Q: The target is the N-terminal of MaoC-like dehydratase domain-containing protein from Bacillaceae.

Target sequence: MKSDRVTVTLTEEMVVNYEKIFGKQKSLPPSFPMLFYQFIPLPWEYGGAPIHRKQLCFCQKKLVIGETYRCEVTLDRKVKRGKNSFYTQSLIGYDYMGEECFRCVSELAIRLP

Starting minibinder sequence: SEFDPFLATEQTMRIVLSDIAEDEGYTLKVEQKGDYLYFTLRNKKETITFTYRRVGKKWVFVSTIKKPN

A model of the two together, with the target as the first chain:
């Protein structure tokens, strides 16, 4: 299952917002594209507020302010364990040529109803 | 979008991490130091620390560190 692709432009405003949360950065870190989730509607629901359990972020290319990325989120895995559901999902960005520029893999935990 | 990858409440973190600790056989310690909130899960083999940083009334995920005992 995956989202529709959404075009997201990396803006200076996003950099300011990231720095409000994580402090001043010397360069855009691989976790920066996690901000792009705010623009990408997901076709699945968690049934509760998710918390991060693990986060792996990769940049295949340097992130560029002003660059436009074609972004999607894939639901890679959903597993029930005990009182919780665990989701593995990937935020992936492509350039205009279709080449992967970044990938952020999140493992989330949600309490089952 | 309904997914906010950065912000969670302390109540949600306590509920979910306590469930995980109970289900997987860890003891749980919760400790706040200034603007940081630490959830430490420990068993005989390893210690796992989840770290969150305060943003207003909510908390953003910082890291998960797993170390053998």
């Amino acid at each position: 299952m995956k989202s529709d692709r959404v075009t997201v432009t990396l803006t200076e405003e996003m950099v300011v917002n990231y720095e409000k949360i994580f402090g001043k950065q010397k360069s855009l870190p691989p976790s920066f594209p996690m901000l792009f989730y705010q623009f990408i509607p997901l076709p699945w629901e968690y049934g509760g507020a998710p918390i991060h359990r693990k986060q792996l972020c990769f940049c295949q290319k340097k992130l560029v302010i002003g660059e436009t990325y074609r972004c999607e989120v894939t639901l890679d895995r959903k597993v029930k364990r005990g009182k919780n559901s665990f989701y593995t999902q990937s935020l992936i960005g492509y350039d205009y040529m279709g080449e992967e520029c970044f990938r952020c893999v999140s493992e989330l935990a949600i309490r089952l109803p | 979008s309904e997914f906010d990858p950065f912000l969670a409440t302390e109540q949600t973190m306590r509920i979910v991490l306590s469930d995980i600790a109970e289900d997987e056989g860890y003891t749980l310690k919760v400790e706040q130091k200034g603007d940081y909130l630490y959830f430490t899960l420990r068993n005989k083999k390893e210690t796992i620390t989840f770290t969150y940083r305060r943003v207003g009334k909510k908390w953003v995920f910082v890291s998960t560190i797993k170390k053998p005992n």

A: Every structure here, and every gain, loss or lack of change in binding, is computed rather than measured.

Q: Which way does predicted affinity move with the binder mutation S1W?

A: Sharply downward, so the starting design remains the baseline. S1, at the tip of the binder's N-terminal loop, has no lasting contact with the target, and the mutant cannot be placed reliably. The contacts don't explain why tryptophan costs so much.

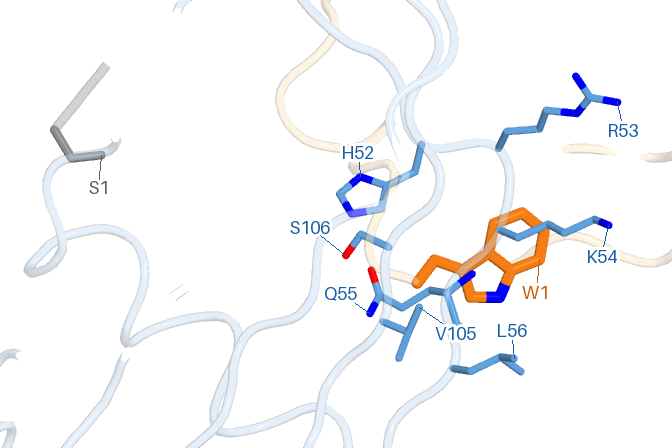
S1W is overlaid on the baseline pose near target H52 to L56, with the old side chain gray, the new one orange and target residues blue. These views use one predicted model apiece and draw its polar contacts as dashes; the text follows the consensus of the predictions, so the two can differ.

Q: Is the mutant with V16W and F61N predicted to be a stronger binder than the baseline, or a weaker one?

A: A weaker one, with an uncertain pose. In the baseline, V16 on the binder's helix rests against target I51 and A109, while F61 on its fourth strand meets target H52. Tryptophan may crowd the first site and asparagine may cover the second poorly, but their effects can't be separated.

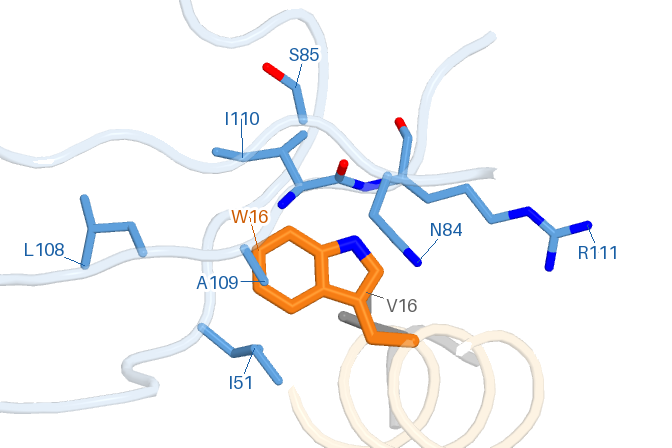
V16W is overlaid on the baseline pose near target I51, A109 and R111.

Q: Does T12E weaken or strengthen modelled binding?

A: It strengthens it greatly in the prediction, and this mutant becomes the baseline. On the binder's helix, T12 touches target A49 and I51, whereas glutamate keeps only A49. The pose also shifts: binder F3 leaves target Y37, Y46 and P50 and gains L35, while binder F6 takes over Y37 and P50. The glutamate forms no salt bridge, so the benefit may come from this reseating of the loop.

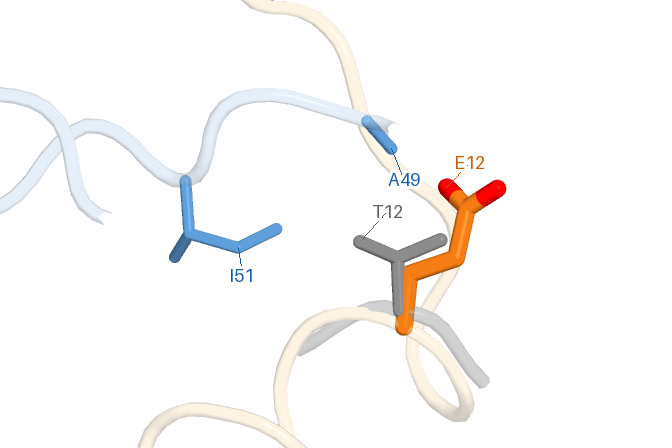
T12E is shown beside target A49 and I51.

Q: True or false: F3I with K57E would boost predicted affinity.

A: False; it stays about level, and neither mutation is kept. Binder F3 now lies against target I21 and L35, and isoleucine finds N17 and I21, apparently a fair exchange for another hydrophobic side chain. Binder loop position 57 makes no steady target contact with either charge.

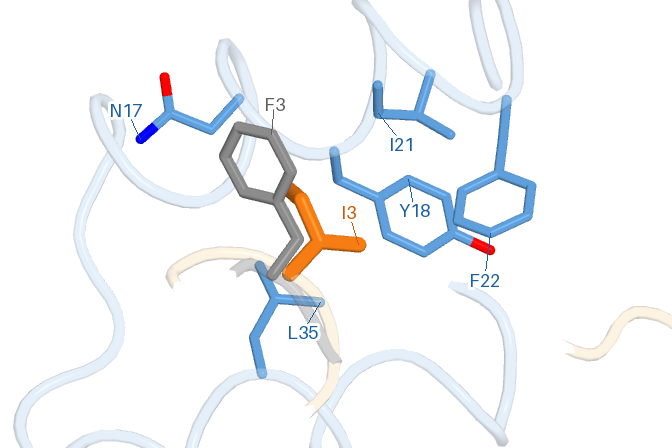
F3I is shown with target N17, I21 and L35.

Q: Is D4L with R53L a neutral change for predicted binding?

A: No, it's highly beneficial, and both mutations join T12E in the baseline. Binder D4 only grazes target M34 and H52, but leucine at this loop position settles against I21 and F22. On the binder's third strand, L53 keeps the arginine's packing against those same residues, I21 and F22, while giving up its hydrogen bond to the I21 backbone.

Elsewhere, binder P5 gains target M34, binder D23 gains target G82, and binder F6 loses target P50. Leucines probably suit the hydrophobic patch better than charged side chains, which are costly to bury, though neither mutation can be credited alone.

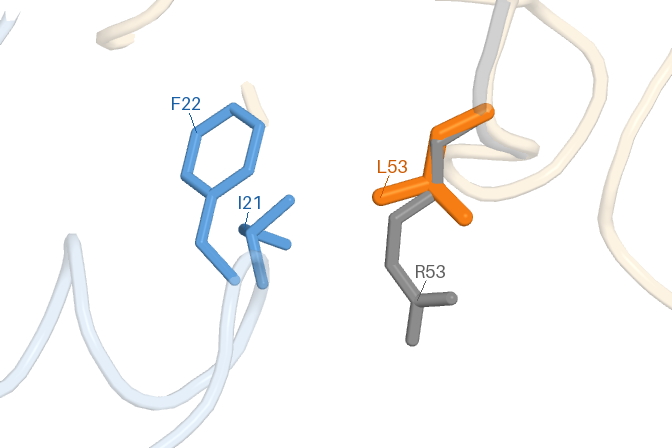
R53L is shown beside target I21 and F22.

Q: Where does computed affinity go with L4M?

A: Essentially nowhere, so L4 stays. Methionine holds on to target F22 and trades I21 for L35, while binder V55 also loses target I21. Either nonpolar side chain seems to serve on this helical surface of the target.

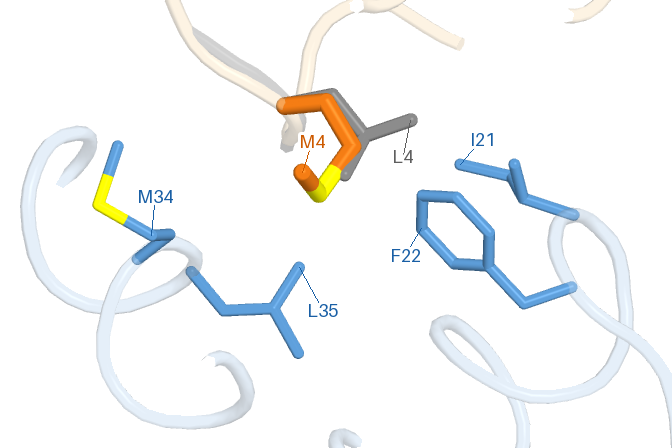
L4M is shown among target I21, F22, M34 and L35.

Q: Which better describes the D23E mutant in the predictions: stronger than the baseline, or weaker?

A: Neither; it is about equivalent, and D23 stays. This residue on the binder's helix touches target G82, hydrogen-bonds to the K83 backbone and forms a salt bridge with K83. The longer glutamate keeps all but the salt bridge, and binder E22 loses its own bridge to K83. Those exposed charge pairs may add little, or new packing of binder F6 on target P50 and binder D19 on target R111 may compensate.

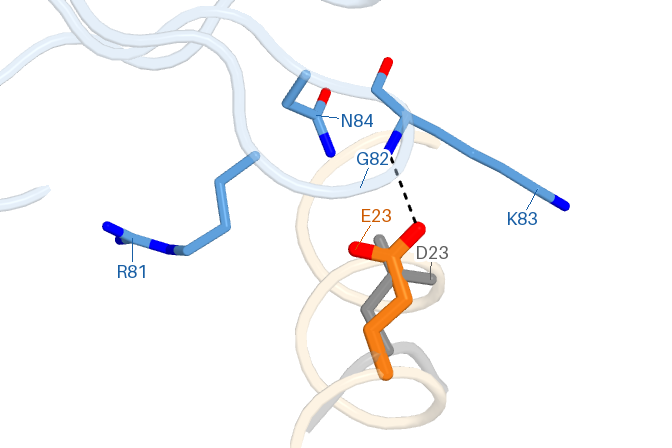
D23E is shown alongside target R81, G82, K83 and N84.

Q: Do F6T and V16Y together weaken or strengthen predicted binding?

A: They weaken it severely and are dropped. In the baseline, binder F6 nestles among target M34, Y37, H52 and L108, and binder V16 meets target I51 and A109. Threonine may leave the first site underfilled and tyrosine may overfill the second, but the mutant has no dependable pose to show either effect.

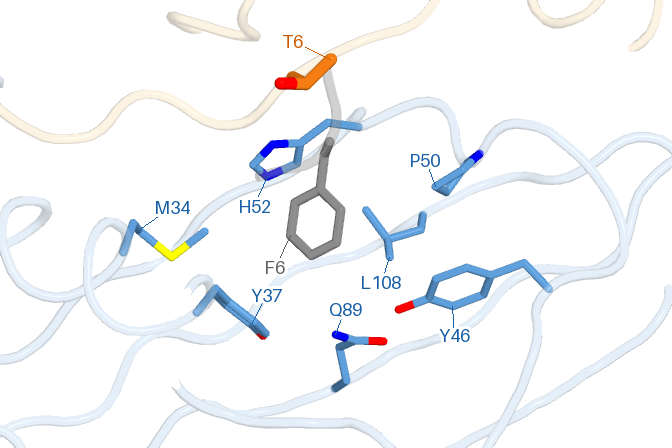
F6T is overlaid on the baseline pose near target M34, Y37, H52 and L108.

Q: True or false: F3I alone would raise the current baseline's expected affinity.

A: False; the estimate hardly moves, so F3 remains. Isoleucine keeps target N17 and I21 and swaps L35 for Q38. Binder F6 picks up target P50, while binder V55 lets go of target I21. An aromatic ring appears unnecessary at binder position 3.

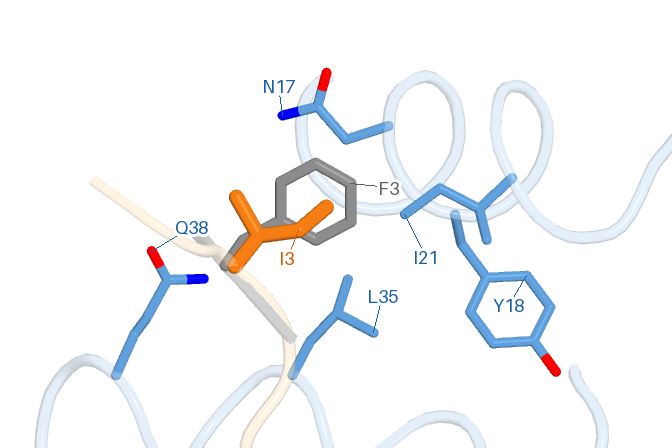
F3I is shown with target N17, I21, L35 and Q38.

Q: Is F6R neutral as far as modelled binding goes?

A: No, it's predicted to be very detrimental, and F6 stays. Arginine touches only target P50, abandoning M34, Y37, H52 and L108. Its neighbours in the loop are disturbed too: binder L4 leaves target I21 and F22 for Y37, and binder F3 loses target N17. As the only mutation, F6R accounts for the loss, probably because a flexible, charged side chain cannot replace a ring in this largely nonpolar site.

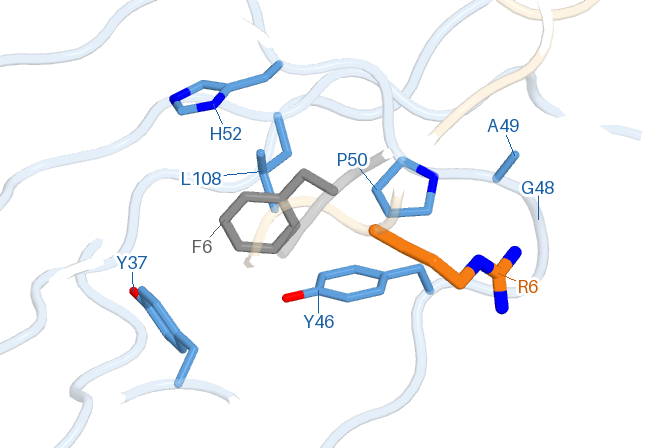
F6R is shown with target Y37, P50, H52 and L108.

Q: In which direction does F3H move predicted affinity?

A: It stays roughly put, and the baseline is unchanged. Histidine keeps target N17, gives up I21 and L35, and both touches and hydrogen-bonds to Q38. Binder F6 gains target P50, and binder D23 loses target G82. The target offers both amides and hydrophobic groups around binder position 3, so a polar contact can plausibly replace nonpolar ones.

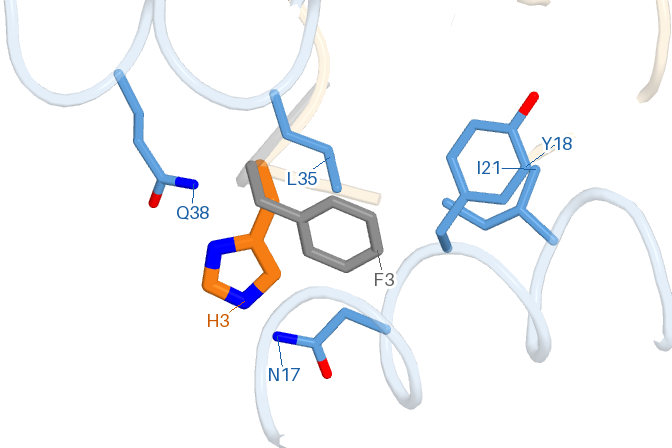
F3H is shown with target N17, I21, L35 and Q38.

Q: Is the I15Q mutant expected to bind more strongly than the baseline, or more weakly?

A: Neither; it is expected to bind similarly, so I15 is retained. On the binder's helix, isoleucine leans on target R111, which glutamine only brushes. Binder V16 now reaches R111, perhaps making up the difference, while binder F6 again gains target P50 and binder D23 loses target G82.

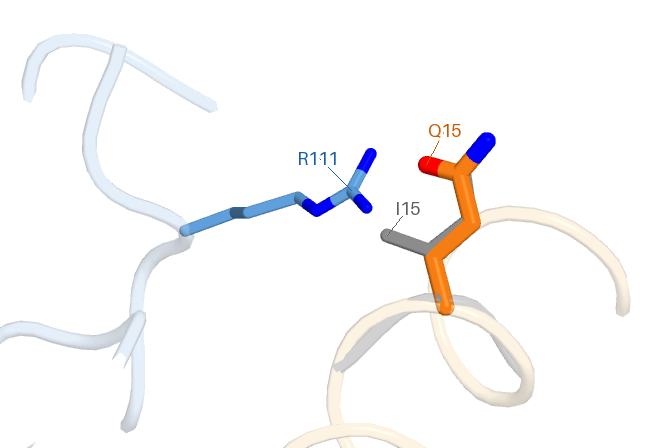
I15Q is shown next to target R111.

Q: Does D23V with Y52R weaken or strengthen computed binding?

A: Neither; it's about steady, and the pair is not kept. Valine loses the aspartate's contacts with target G82 and K83, and binder E22 loses its salt bridge. On the binder's third strand, R52 hydrogen-bonds to the backbone of target H52, as the tyrosine does.

Binder F3, F6 and V16 gain target Y18, P50 and R111 respectively, while binder V55 and F61 lose target I21 and R53. The polar links to target K83 look dispensable here, although these other changes could mask a cost.

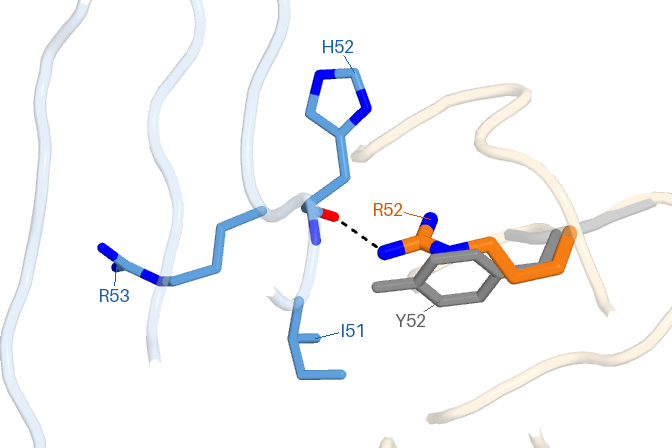
Y52R is shown beside target I51, H52 and R53.

Q: True or false: F6I with V16Y would improve predicted affinity.

A: False; it falls steeply, and the baseline stands. No trustworthy pose emerges. Isoleucine is hydrophobic but may lack the ring's reach across target M34, Y37, H52 and L108. Tyrosine may also be too large beside target I51 and A109, and since V16Y accompanies F6T as well, it could account for both losses.

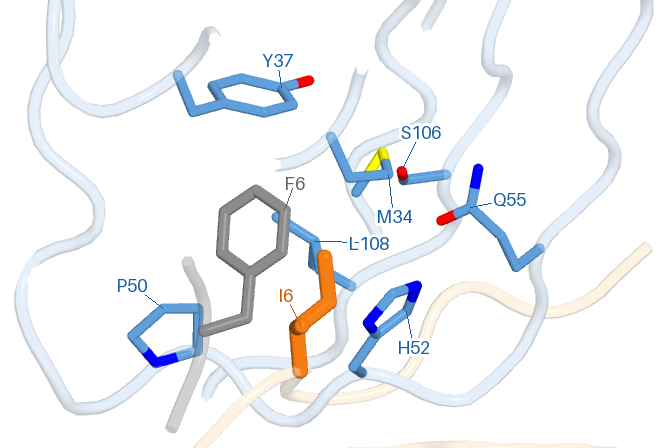
F6I is overlaid on the baseline pose near target M34, Y37, H52 and L108.

Q: Is E2D a neutral mutation for expected binding?

A: Yes, essentially neutral, and E2 stays. Neither acid makes a lasting target contact from this position in the binder's loop, so shortening the side chain while keeping its charge probably changes little.

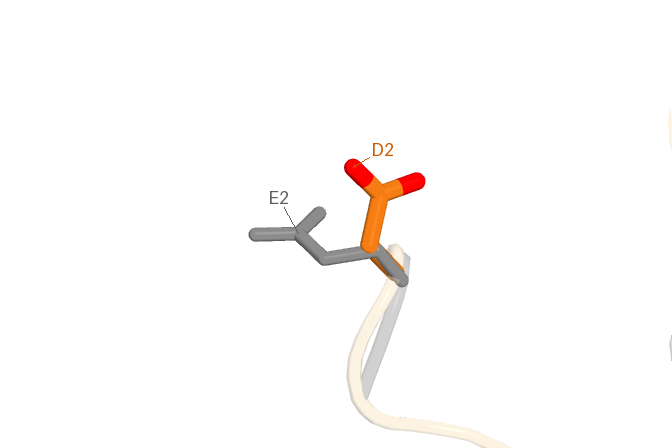
E2D is shown with no target residue close enough to draw.

Q: Which way does modelled affinity shift with F3M and F50A?

A: It stays about where it is, and neither mutation is carried forward. Methionine reproduces the contacts of binder F3 with target N17, I21 and L35. Alanine on the binder's third strand loses the ring's contact with target R53, and binder V55 slips off target I21. The F50 contact seems expendable, at least alongside F3M.

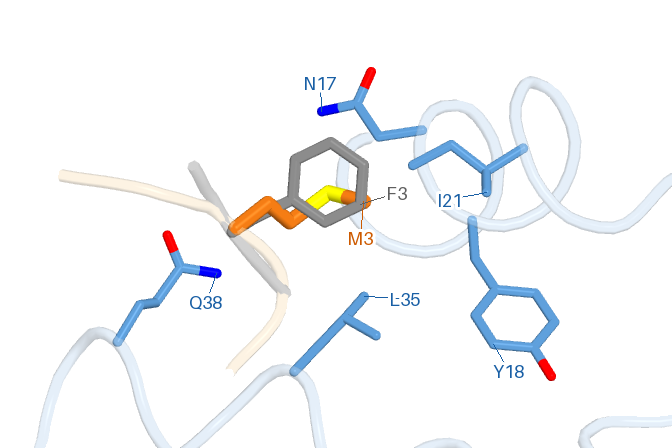
F3M is shown with target N17, I21 and L35.

Q: Is the mutant with D23Q and Y52Q a stronger or a weaker predicted binder than the baseline?

A: A much weaker one, so it is set aside. In the baseline, binder D23 and Y52 hydrogen-bond to the backbones of target K83 and H52 respectively, but the mutant's pose is too uncertain to follow those bonds. Because position 23 accepts glutamate, and valine alongside Y52R, suspicion leans toward Y52Q. Glutamine might lack the reach of tyrosine or arginine, though no mutant isolates that effect.

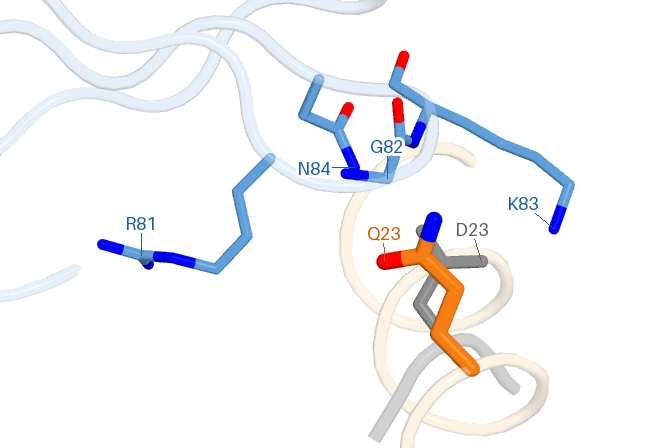
D23Q is overlaid on the baseline pose near target R81, G82, K83 and N84.

Q: Does F3T with P5L weaken or strengthen predicted binding?

A: It weakens it, and the baseline holds. Threonine loses the contacts of binder F3 with target N17, I21 and L35 and gains none. Leucine keeps the proline's contact with target M34 but trades Y37 for L35, and binder V55 loses target I21. The tolerated replacements at position 3 all still touch the target, so threonine's detachment may matter, as may losing proline's stiffening of the loop.

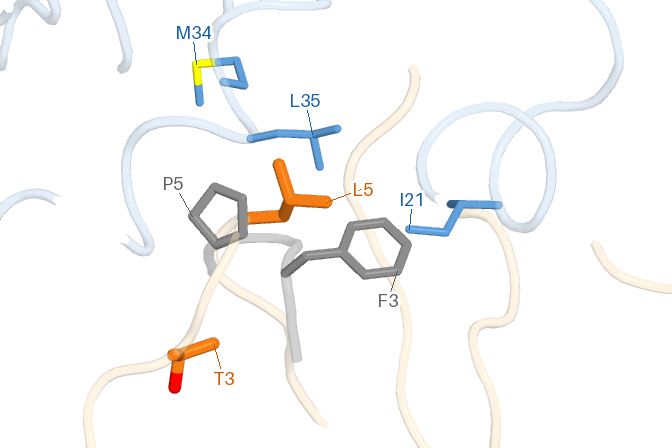
F3T and P5L are shown near target I21, M34 and L35, with the baseline binder overlaid on the mutant's pose.

Q: Which design comes out best overall?

A: The one carrying D4L, T12E and R53L. It is predicted to bind far better than the start, and its interface is modelled with confidence.

Its sequence is: SEFLPFLATEQEMRIVLSDIAEDEGYTLKVEQKGDYLYFTLRNKKETITFTYLRVGKKWVFVSTIKKPN

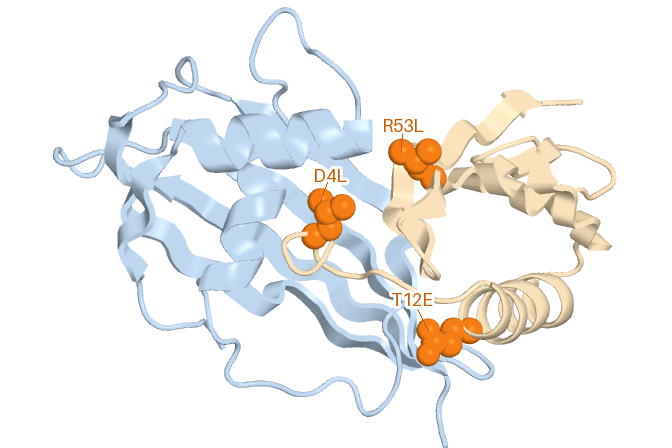
The whole final complex is shown with the target pale blue, the binder pale orange and the side chains from D4L, T12E and R53L as orange spheres.

Q: What does this target want from a binder?

A: The predictions favor hydrophobic coverage by the binder's N-terminal loop and third strand. That means phenylalanine at binder position 6 against target M34, Y37, H52 and L108, and leucines at binder positions 4 and 53 over target I21 and F22, with methionine also acceptable at 4. On the binder's helix they favor glutamate over threonine at 12, possibly for its effect on the pose. Paired mutations suggest, less firmly, keeping a compact nonpolar residue at 16 against target I51 and A109, and a long hydrogen-bonding residue at binder position 52.

There is more freedom at binder positions 2, 15 and 57, and probably at 23 and 50. Position 3 accepts phenylalanine, isoleucine, methionine or histidine, all of which stay in touch with the target. The predictions disfavor arginine at 6 and, for unclear reasons, tryptophan at 1. They also disfavor the combinations that put a bulky aromatic at 16, glutamine at both 23 and 52, or threonine at 3 with leucine at 5.